Engineer: What is the target, and where does the binder sit?

Analyst: It is a Sen15 domain-containing protein from blowflies (Calliphoridae), named for a subunit of the tRNA-splicing endonuclease. The site is an exposed strand edge and the largely hydrophobic surface beside it. The structures and effects described come from a prediction model and may not reflect real binding.

Engineer: The target sequence is: MKFLTVIDDFKKLGCNQQAQCAVACRIYLDLILDKKYSSVDKCYDNSLQLLFFKAENIEKKKFIILPSLIVQELDLDIVNKLKRKELNDGSFLLALCDTSSNILYYRLFED

The starting binder, a 73-residue minibinder, is: MRLMIEIEASSNITNEDAVLAAIRRVLRQLLESLSPVDVEVDVKGFPPSMRERVREVVEEVLREVRRRRRRRR

Predicted complex (target, then binder):
Amino acid sequence: MKFLTVIDDFKKLGCNQQAQCAVACRIYLDLILDKKYSSVDKCYDNSLQLLFFKAENIEKKKFIILPSLIVQELDLDIVNKLKRKELNDGSFLLALCDTSSNILYYRLFED
Amino acid sequence: MRLMIEIEASSNITNEDAVLAAIRRVLRQLLESLSPVDVEVDVKGFPPSMRERVREVVEEVLREVRRRRRRRR
């Protein structure tokens, strides 16, 4: 799987922001190649201007995954809007990438 | 009600200090915005050399939040 092919997919979905596409691509490849997710669907929300993933891990658990740069301040209002629109019966995962391609995944849930 | 936060690293961490700073910053931001009554943080996927340092950062942030919440005046 090639980085430029994934970037092109994001552009075809309507994302014009190169930095967002690059970050989303790094996380997409980590999900597939390293975390071994069984499926990762690429999605773009035009109104929120957000790339996100609808994914299933190897255990068939469903996730909505929002990729973002670590250095950017989180806009939790925008995060909550995406959660309300897309999250049904799965978990929400915030994936944060730095400029060195270190990735941290934050899963938030209530006990 | 308890908020659970699970932090998982990718397999290829290359700048440990930057990652620790990011954990501190993001965890503070999440806890400040969500204002949970009770919170538990679990970590996984970090190399063994980082595990103690990661737990120390998490505990430091949690102590700061709990100190602010123990005030009852």

How do they meet?

Analyst: The binder's first strand and flanking loops pair, backbone to backbone, with the target from Ile103 to Asp111. Its first helix lies across target Leu104, Tyr106 and Leu108. Each mutant is compared with the incumbent, the best design so far.

Engineer: Does S11Y make it a weaker binder?

Analyst: Yes, it is predicted to be weaker. Binder Ser11, in a loop, hydrogen-bonds to target Asp34 through backbone and side chain. Tyrosine merely rests against Asp34, and a new bond from binder Ser10 to target Asp30 apparently cannot compensate.

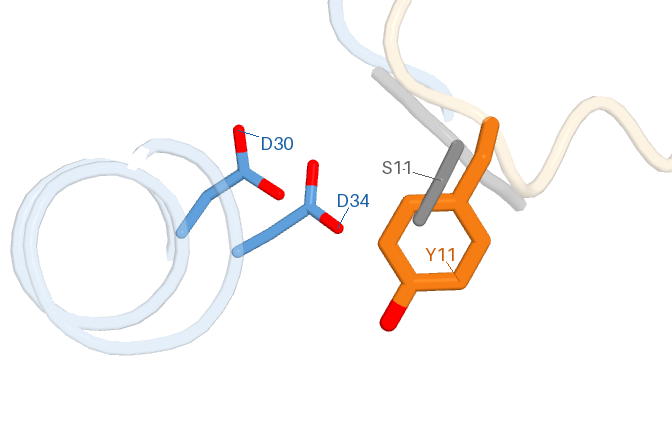
S11Y beside target Asp30 and Asp34, with the old side chain gray, the new one orange and target residues blue. These views use one predicted model apiece and draw its polar contacts as dashes; the text counts only contacts that most of the models share.

Engineer: Would you expect M4R to destabilise the complex?

Analyst: Yes, destabilisation is predicted. Arginine keeps this strand position's backbone bond and packing with target Phe109, but loses methionine's contact with Asp111. Binder Glu6 also loses its salt bridge to target Arg107, which may contribute.

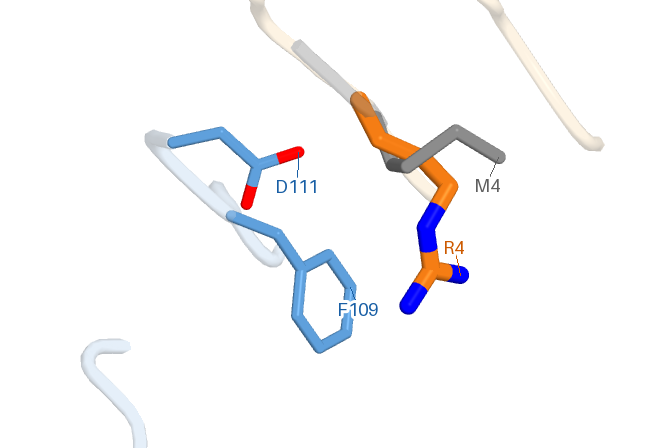
M4R with target Phe109 and Asp111.

Engineer: Does V26T lose or gain affinity?

Analyst: It gains predicted affinity and becomes the incumbent. Threonine, shaped much like valine, still packs from the helix against target Leu96 and Tyr106. Binder Leu34 gains contact with target Leu76, while binder Gln29 loses its bond and packing with target Leu74. These exchanges don't clearly explain the gain.

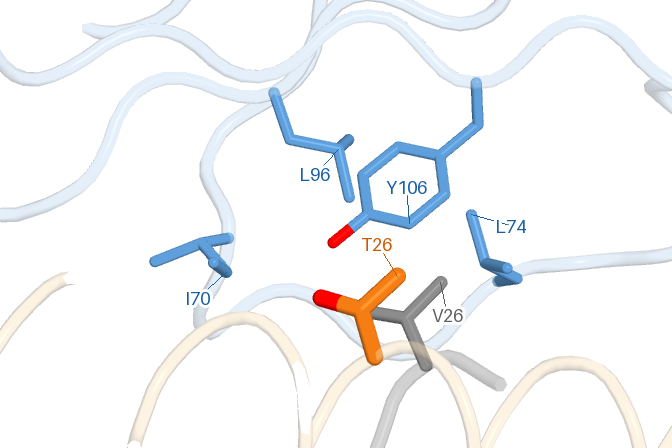
V26T among target Ile70, Leu74, Leu96 and Tyr106.

Engineer: Is binding impaired by I7Q?

Analyst: Yes, severely, in the prediction. Binder Ile7 packs from the strand against target Tyr106, and with glutamine there is no reliable bound arrangement. A polar amide probably suits this hydrophobic spot poorly.

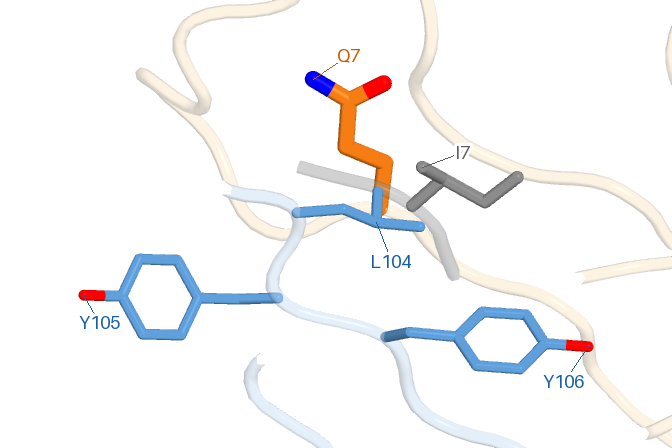
I7Q near target Leu104, Tyr105 and Tyr106.

Engineer: Does A18D improve binding over the incumbent?

Analyst: No, modelled binding is on a par. Binder Ala18, on the helix, only grazes target Asp98, Ser100 and Asn102. Aspartate adds a hydrogen bond to Ser100 without evident benefit, so alanine stays.

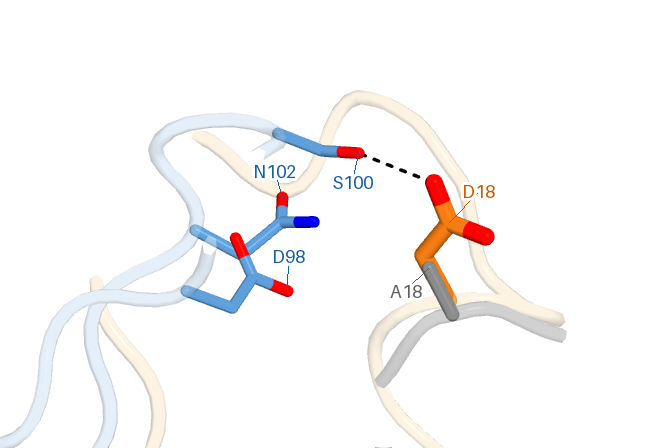
A18D near target Asp98, Ser100 and Asn102.

Engineer: True or false: S10G/A22S would boost affinity.

Analyst: True, predicted affinity rises, and both mutations join V26T in the incumbent. In the loop, Gly10 keeps the backbone bond to target Ile103 but gives up serine's packing there. On the helix, Ser22 loses alanine's contact with target Ile70 and just brushes Leu104 and Tyr106. Binder Ser11 gains hydrogen bonds to target Asp30 and packs against Asp34. Glycine's flexibility may let the loop settle, but neither mutation is tested alone.

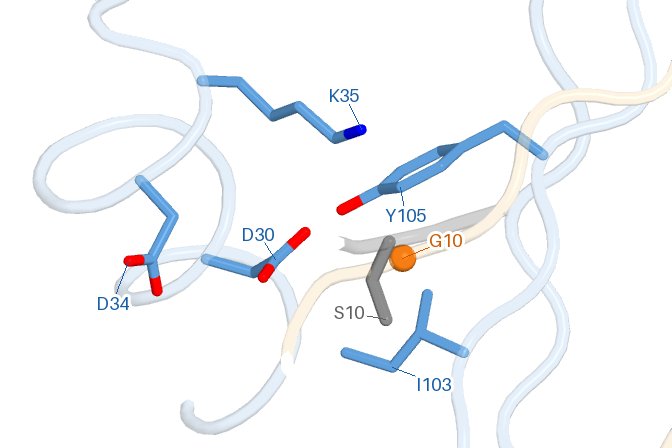
S10G with target Asp30, Asp34, Lys35, Ile103 and Tyr105.

Engineer: Does N15S weaken binding?

Analyst: No, predicted binding is unchanged, and the incumbent stays. Either residue in this loop only skims target Asn102. Binder Thr14 gains a bond to the backbone of target Ser100, while binder Arg25 loses one to that of Val71.

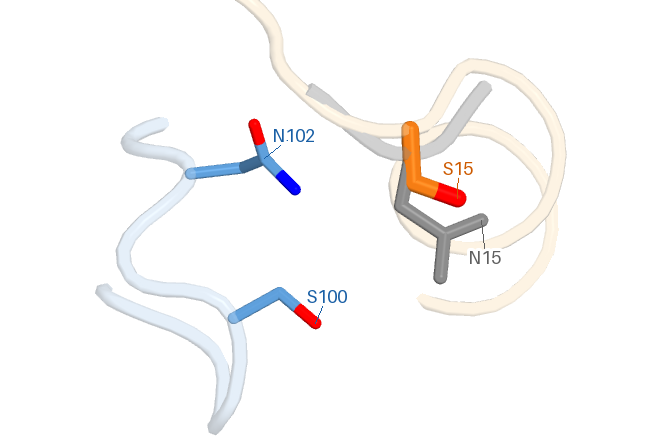
N15S near target Ser100 and Asn102.

Engineer: Would M1A destabilise the complex?

Analyst: No, computed stability is about the same, so Met1 remains. Alanine gives up most of the binder's terminal packing on target Glu110, and binder Arg25's bond goes again. Neither seems essential.

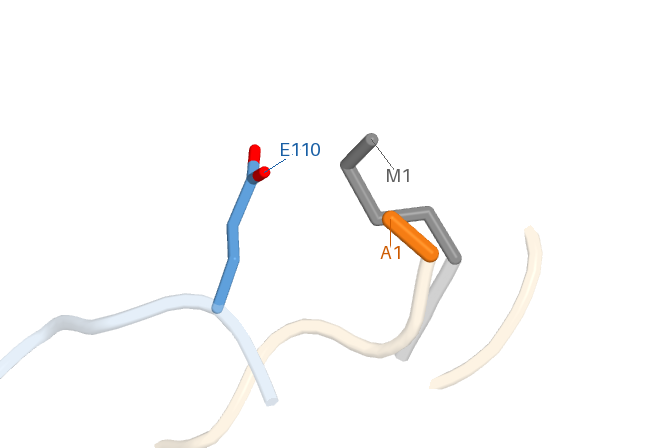
M1A beside target Glu110.

Engineer: Does M4R/R25K lose or gain affinity?

Analyst: Neither, by prediction, so the incumbent holds. Binder Arg4 again keeps target Phe109 and loses Asp111, while Lys25, on the helix, loses the bond to target Val71. This time binder Glu6 keeps its salt bridge, which may explain the milder result, though both the background and the accompanying mutation differ.

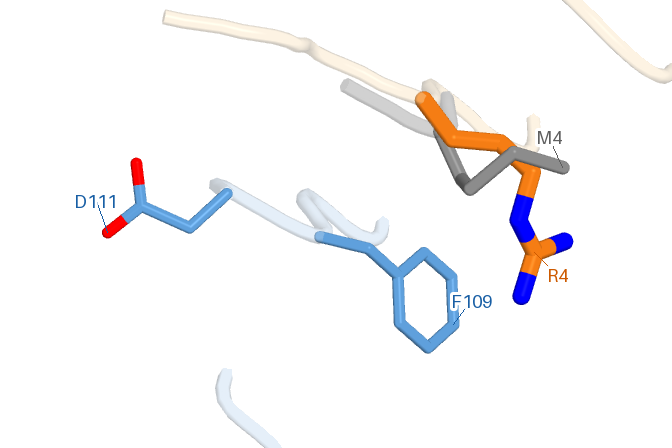
M4R with target Phe109 and Asp111.

Engineer: Is binding impaired by N15S/R25K?

Analyst: No, it is expected to be preserved, with no gain to carry forward. Binder Ser15 stays peripheral, and Lys25 bonds to the backbone of target Ile70 instead of Val71. Binder Met1 slips off target Glu110.

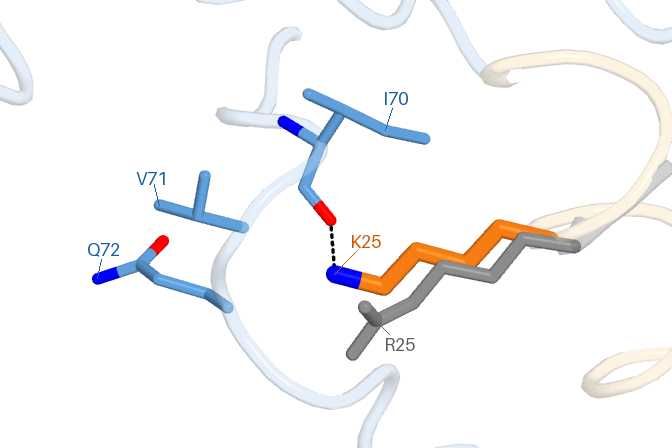
R25K near target Ile70, Val71 and Gln72.

Engineer: Does I5S improve binding?

Analyst: No, predicted binding declines sharply. Binder Ile5 packs from the strand against target Leu108. Serine makes no lasting contact, and the binder docks differently, suggesting that hydrophobic bulk here holds the strand in place.

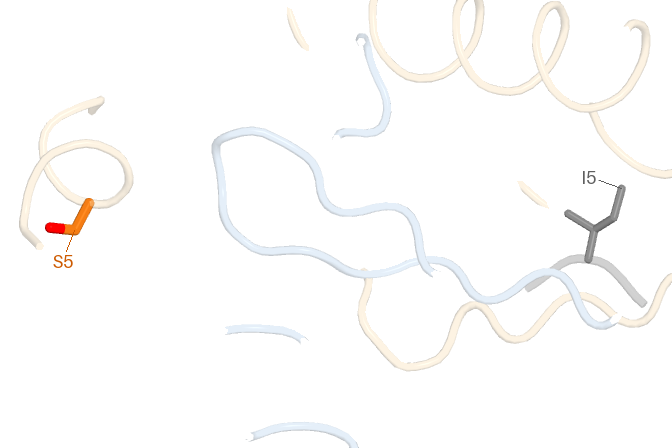
I5S, with the old binder laid onto the new pose and no target residue close enough to draw.

Engineer: True or false: Q29H would raise affinity.

Analyst: False; modelled affinity stays level, and glutamine stays. This binder helix position now only grazes target Glu73 and Leu74, and histidine grazes just Leu74. Binder Arg25's bond drops out, again without apparent cost.

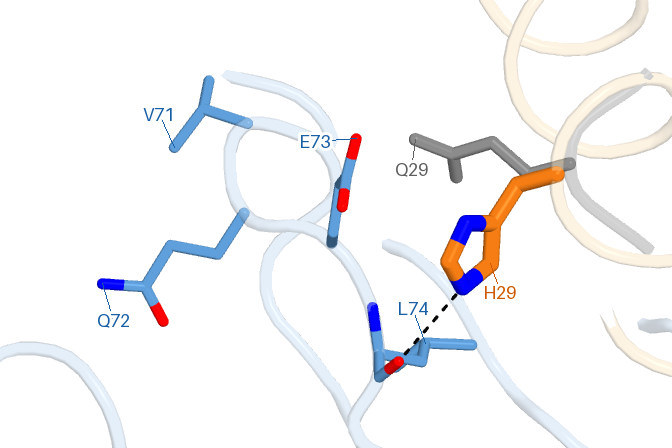
Q29H beside target Val71, Gln72, Glu73 and Leu74.

Engineer: Does N12H make it a weaker binder?

Analyst: No, predicted binding is unchanged. Binder Asn12, in the loop, lies loosely near target Asp34 and Asn102. Histidine hydrogen-bonds to Asp34, but such a bond may only replace one with water. The incumbent remains.

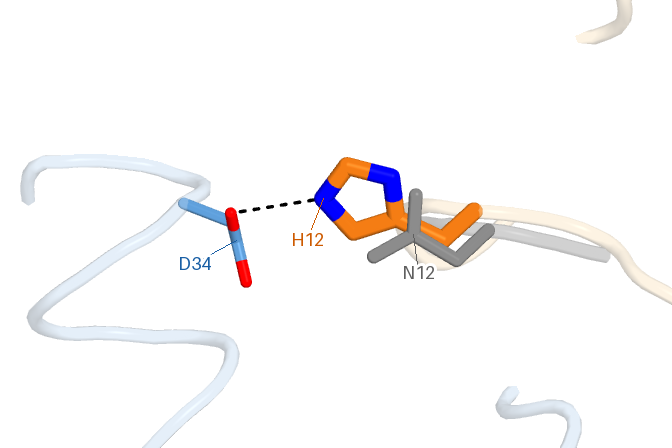
N12H with target Asp34.

Engineer: Would you expect E6D to destabilise the complex?

Analyst: No, stability is expected to hold, and Glu6 stays. The shorter acid keeps the strand's backbone bond and salt bridge with target Arg107, while its packing moves from Arg107 to Phe109. Either length evidently reaches the charge.

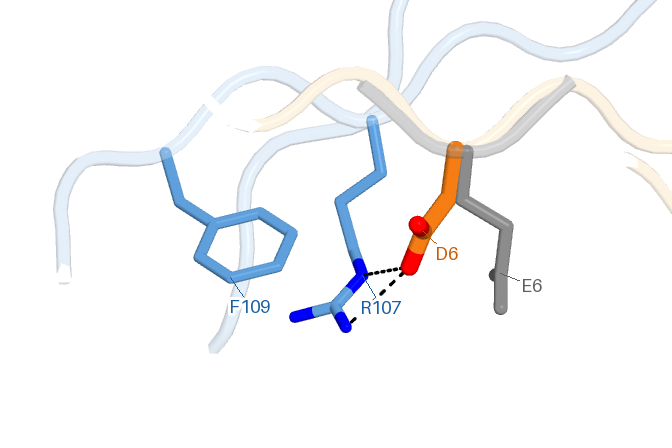
E6D with target Arg107 and Phe109.

Engineer: Does A9E/V19I lose or gain affinity?

Analyst: It loses a great deal of predicted affinity. Binder Ala9's backbone bonds to target Lys35, whereas glutamate holds no stable contact. On the helix, Ile19 packs against target Asn102 and Leu104 as valine does. The binder shifts, with its Arg2 leaving target Asp111 and replacing Met4 as Phe109's backbone partner. Disturbed strand pairing is a plausible cause, but either mutation could be responsible.

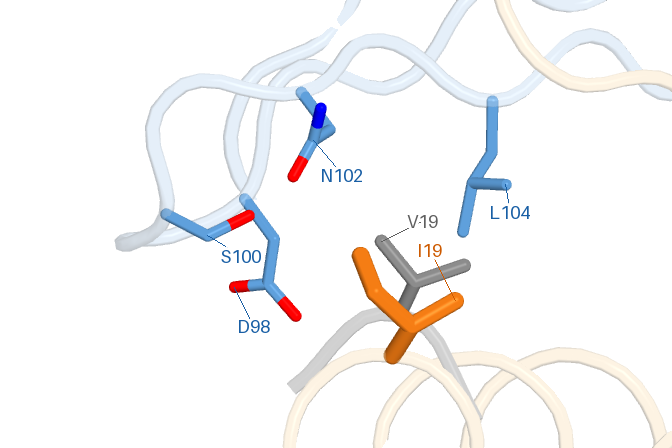
V19I near target Asp98, Ser100, Asn102 and Leu104.

Engineer: Is binding impaired by A18Q/F46Y?

Analyst: Yes, the predicted loss is large. Binder Gln18 bonds to target Ser100, as aspartate did harmlessly. Binder Phe46, in a loop, packs against target Leu104, but tyrosine hardly reaches it, and binder Arg25's bond also goes. The added hydroxyl may fit this hydrophobic patch poorly, though F46Y is never tested alone.

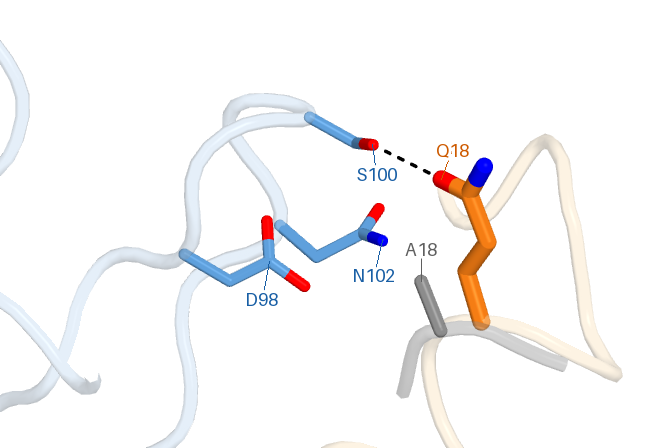
A18Q near target Asp98, Ser100 and Asn102.

Engineer: Does I23V improve binding?

Analyst: No, computed binding is on a par, so isoleucine stays. Valine still packs from the helix against target Leu104, suggesting one carbon can be spared. Binder Arg25 again releases target Val71.

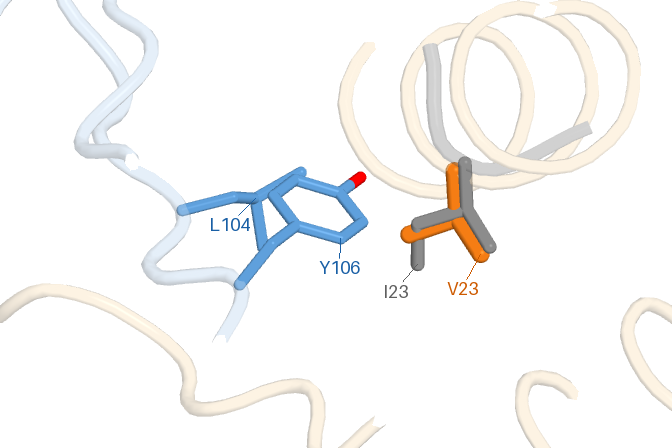
I23V with target Leu104 and Tyr106.

Engineer: True or false: R2N/L3Y would boost affinity.

Analyst: False; predicted affinity stays level. Binder Asn2 keeps the backbone bond to target Asp111. Binder Leu3 only skims target Phe109, while tyrosine packs against Leu108, Phe109 and Glu110. Binder Leu30 gains target Tyr106, but Arg25 and Leu34 lose their contacts, perhaps offsetting the added packing.

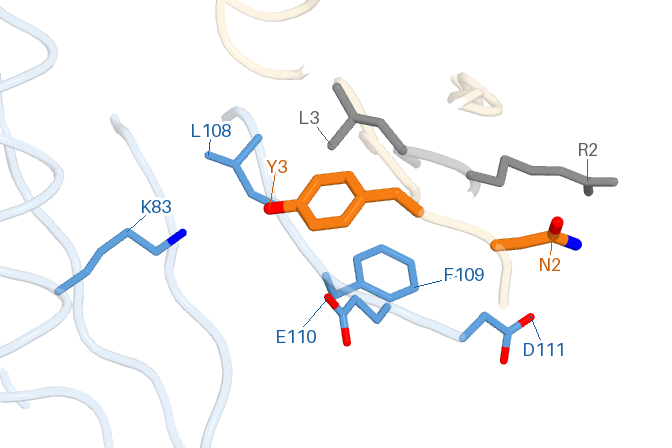
R2N/L3Y with target Lys83, Leu108, Phe109, Glu110 and Asp111.

Engineer: Which design is best overall?

Analyst: S10G/A22S/V26T, predicted to bind far better than the start, with a confidently modelled interface. Its sequence is: MRLMIEIEAGSNITNEDAVLASIRRTLRQLLESLSPVDVEVDVKGFPPSMRERVREVVEEVLREVRRRRRRRR

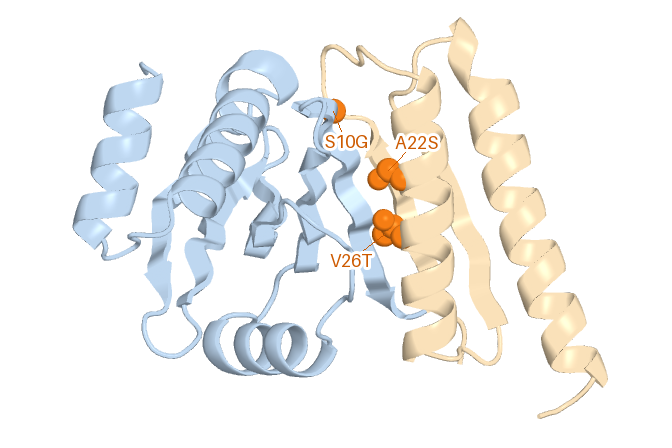
The final complex, target pale blue and binder pale orange, with side chains that differ from the start as orange spheres.

Engineer: What does this target want from a binder?

Analyst: The predictions favor a strand paired along the target's edge, with hydrophobic binder Ile5 and Ile7 against target Leu108 and Tyr106. The best design also has Met4 on target Phe109 and acids at binder positions 6 and 8 facing target Arg107 and Lys35. In the following loop, a small hydrogen-bonding Ser11 suits target Asp30 and Asp34.

Beside the strand, they favor binder Thr26 on target Leu96 and Tyr106, and Gly10 together with Ser22. Target Leu104 is covered by binder Val19, Phe46 and isoleucine or valine at 23.

Avoid polar replacements at binder positions 5 and 7, tyrosine at 11, and the pairs A9E/V19I and A18Q/F46Y, and treat arginine at 4 with caution. Extra hydrogen bonds at the rim bring no predicted gain by themselves.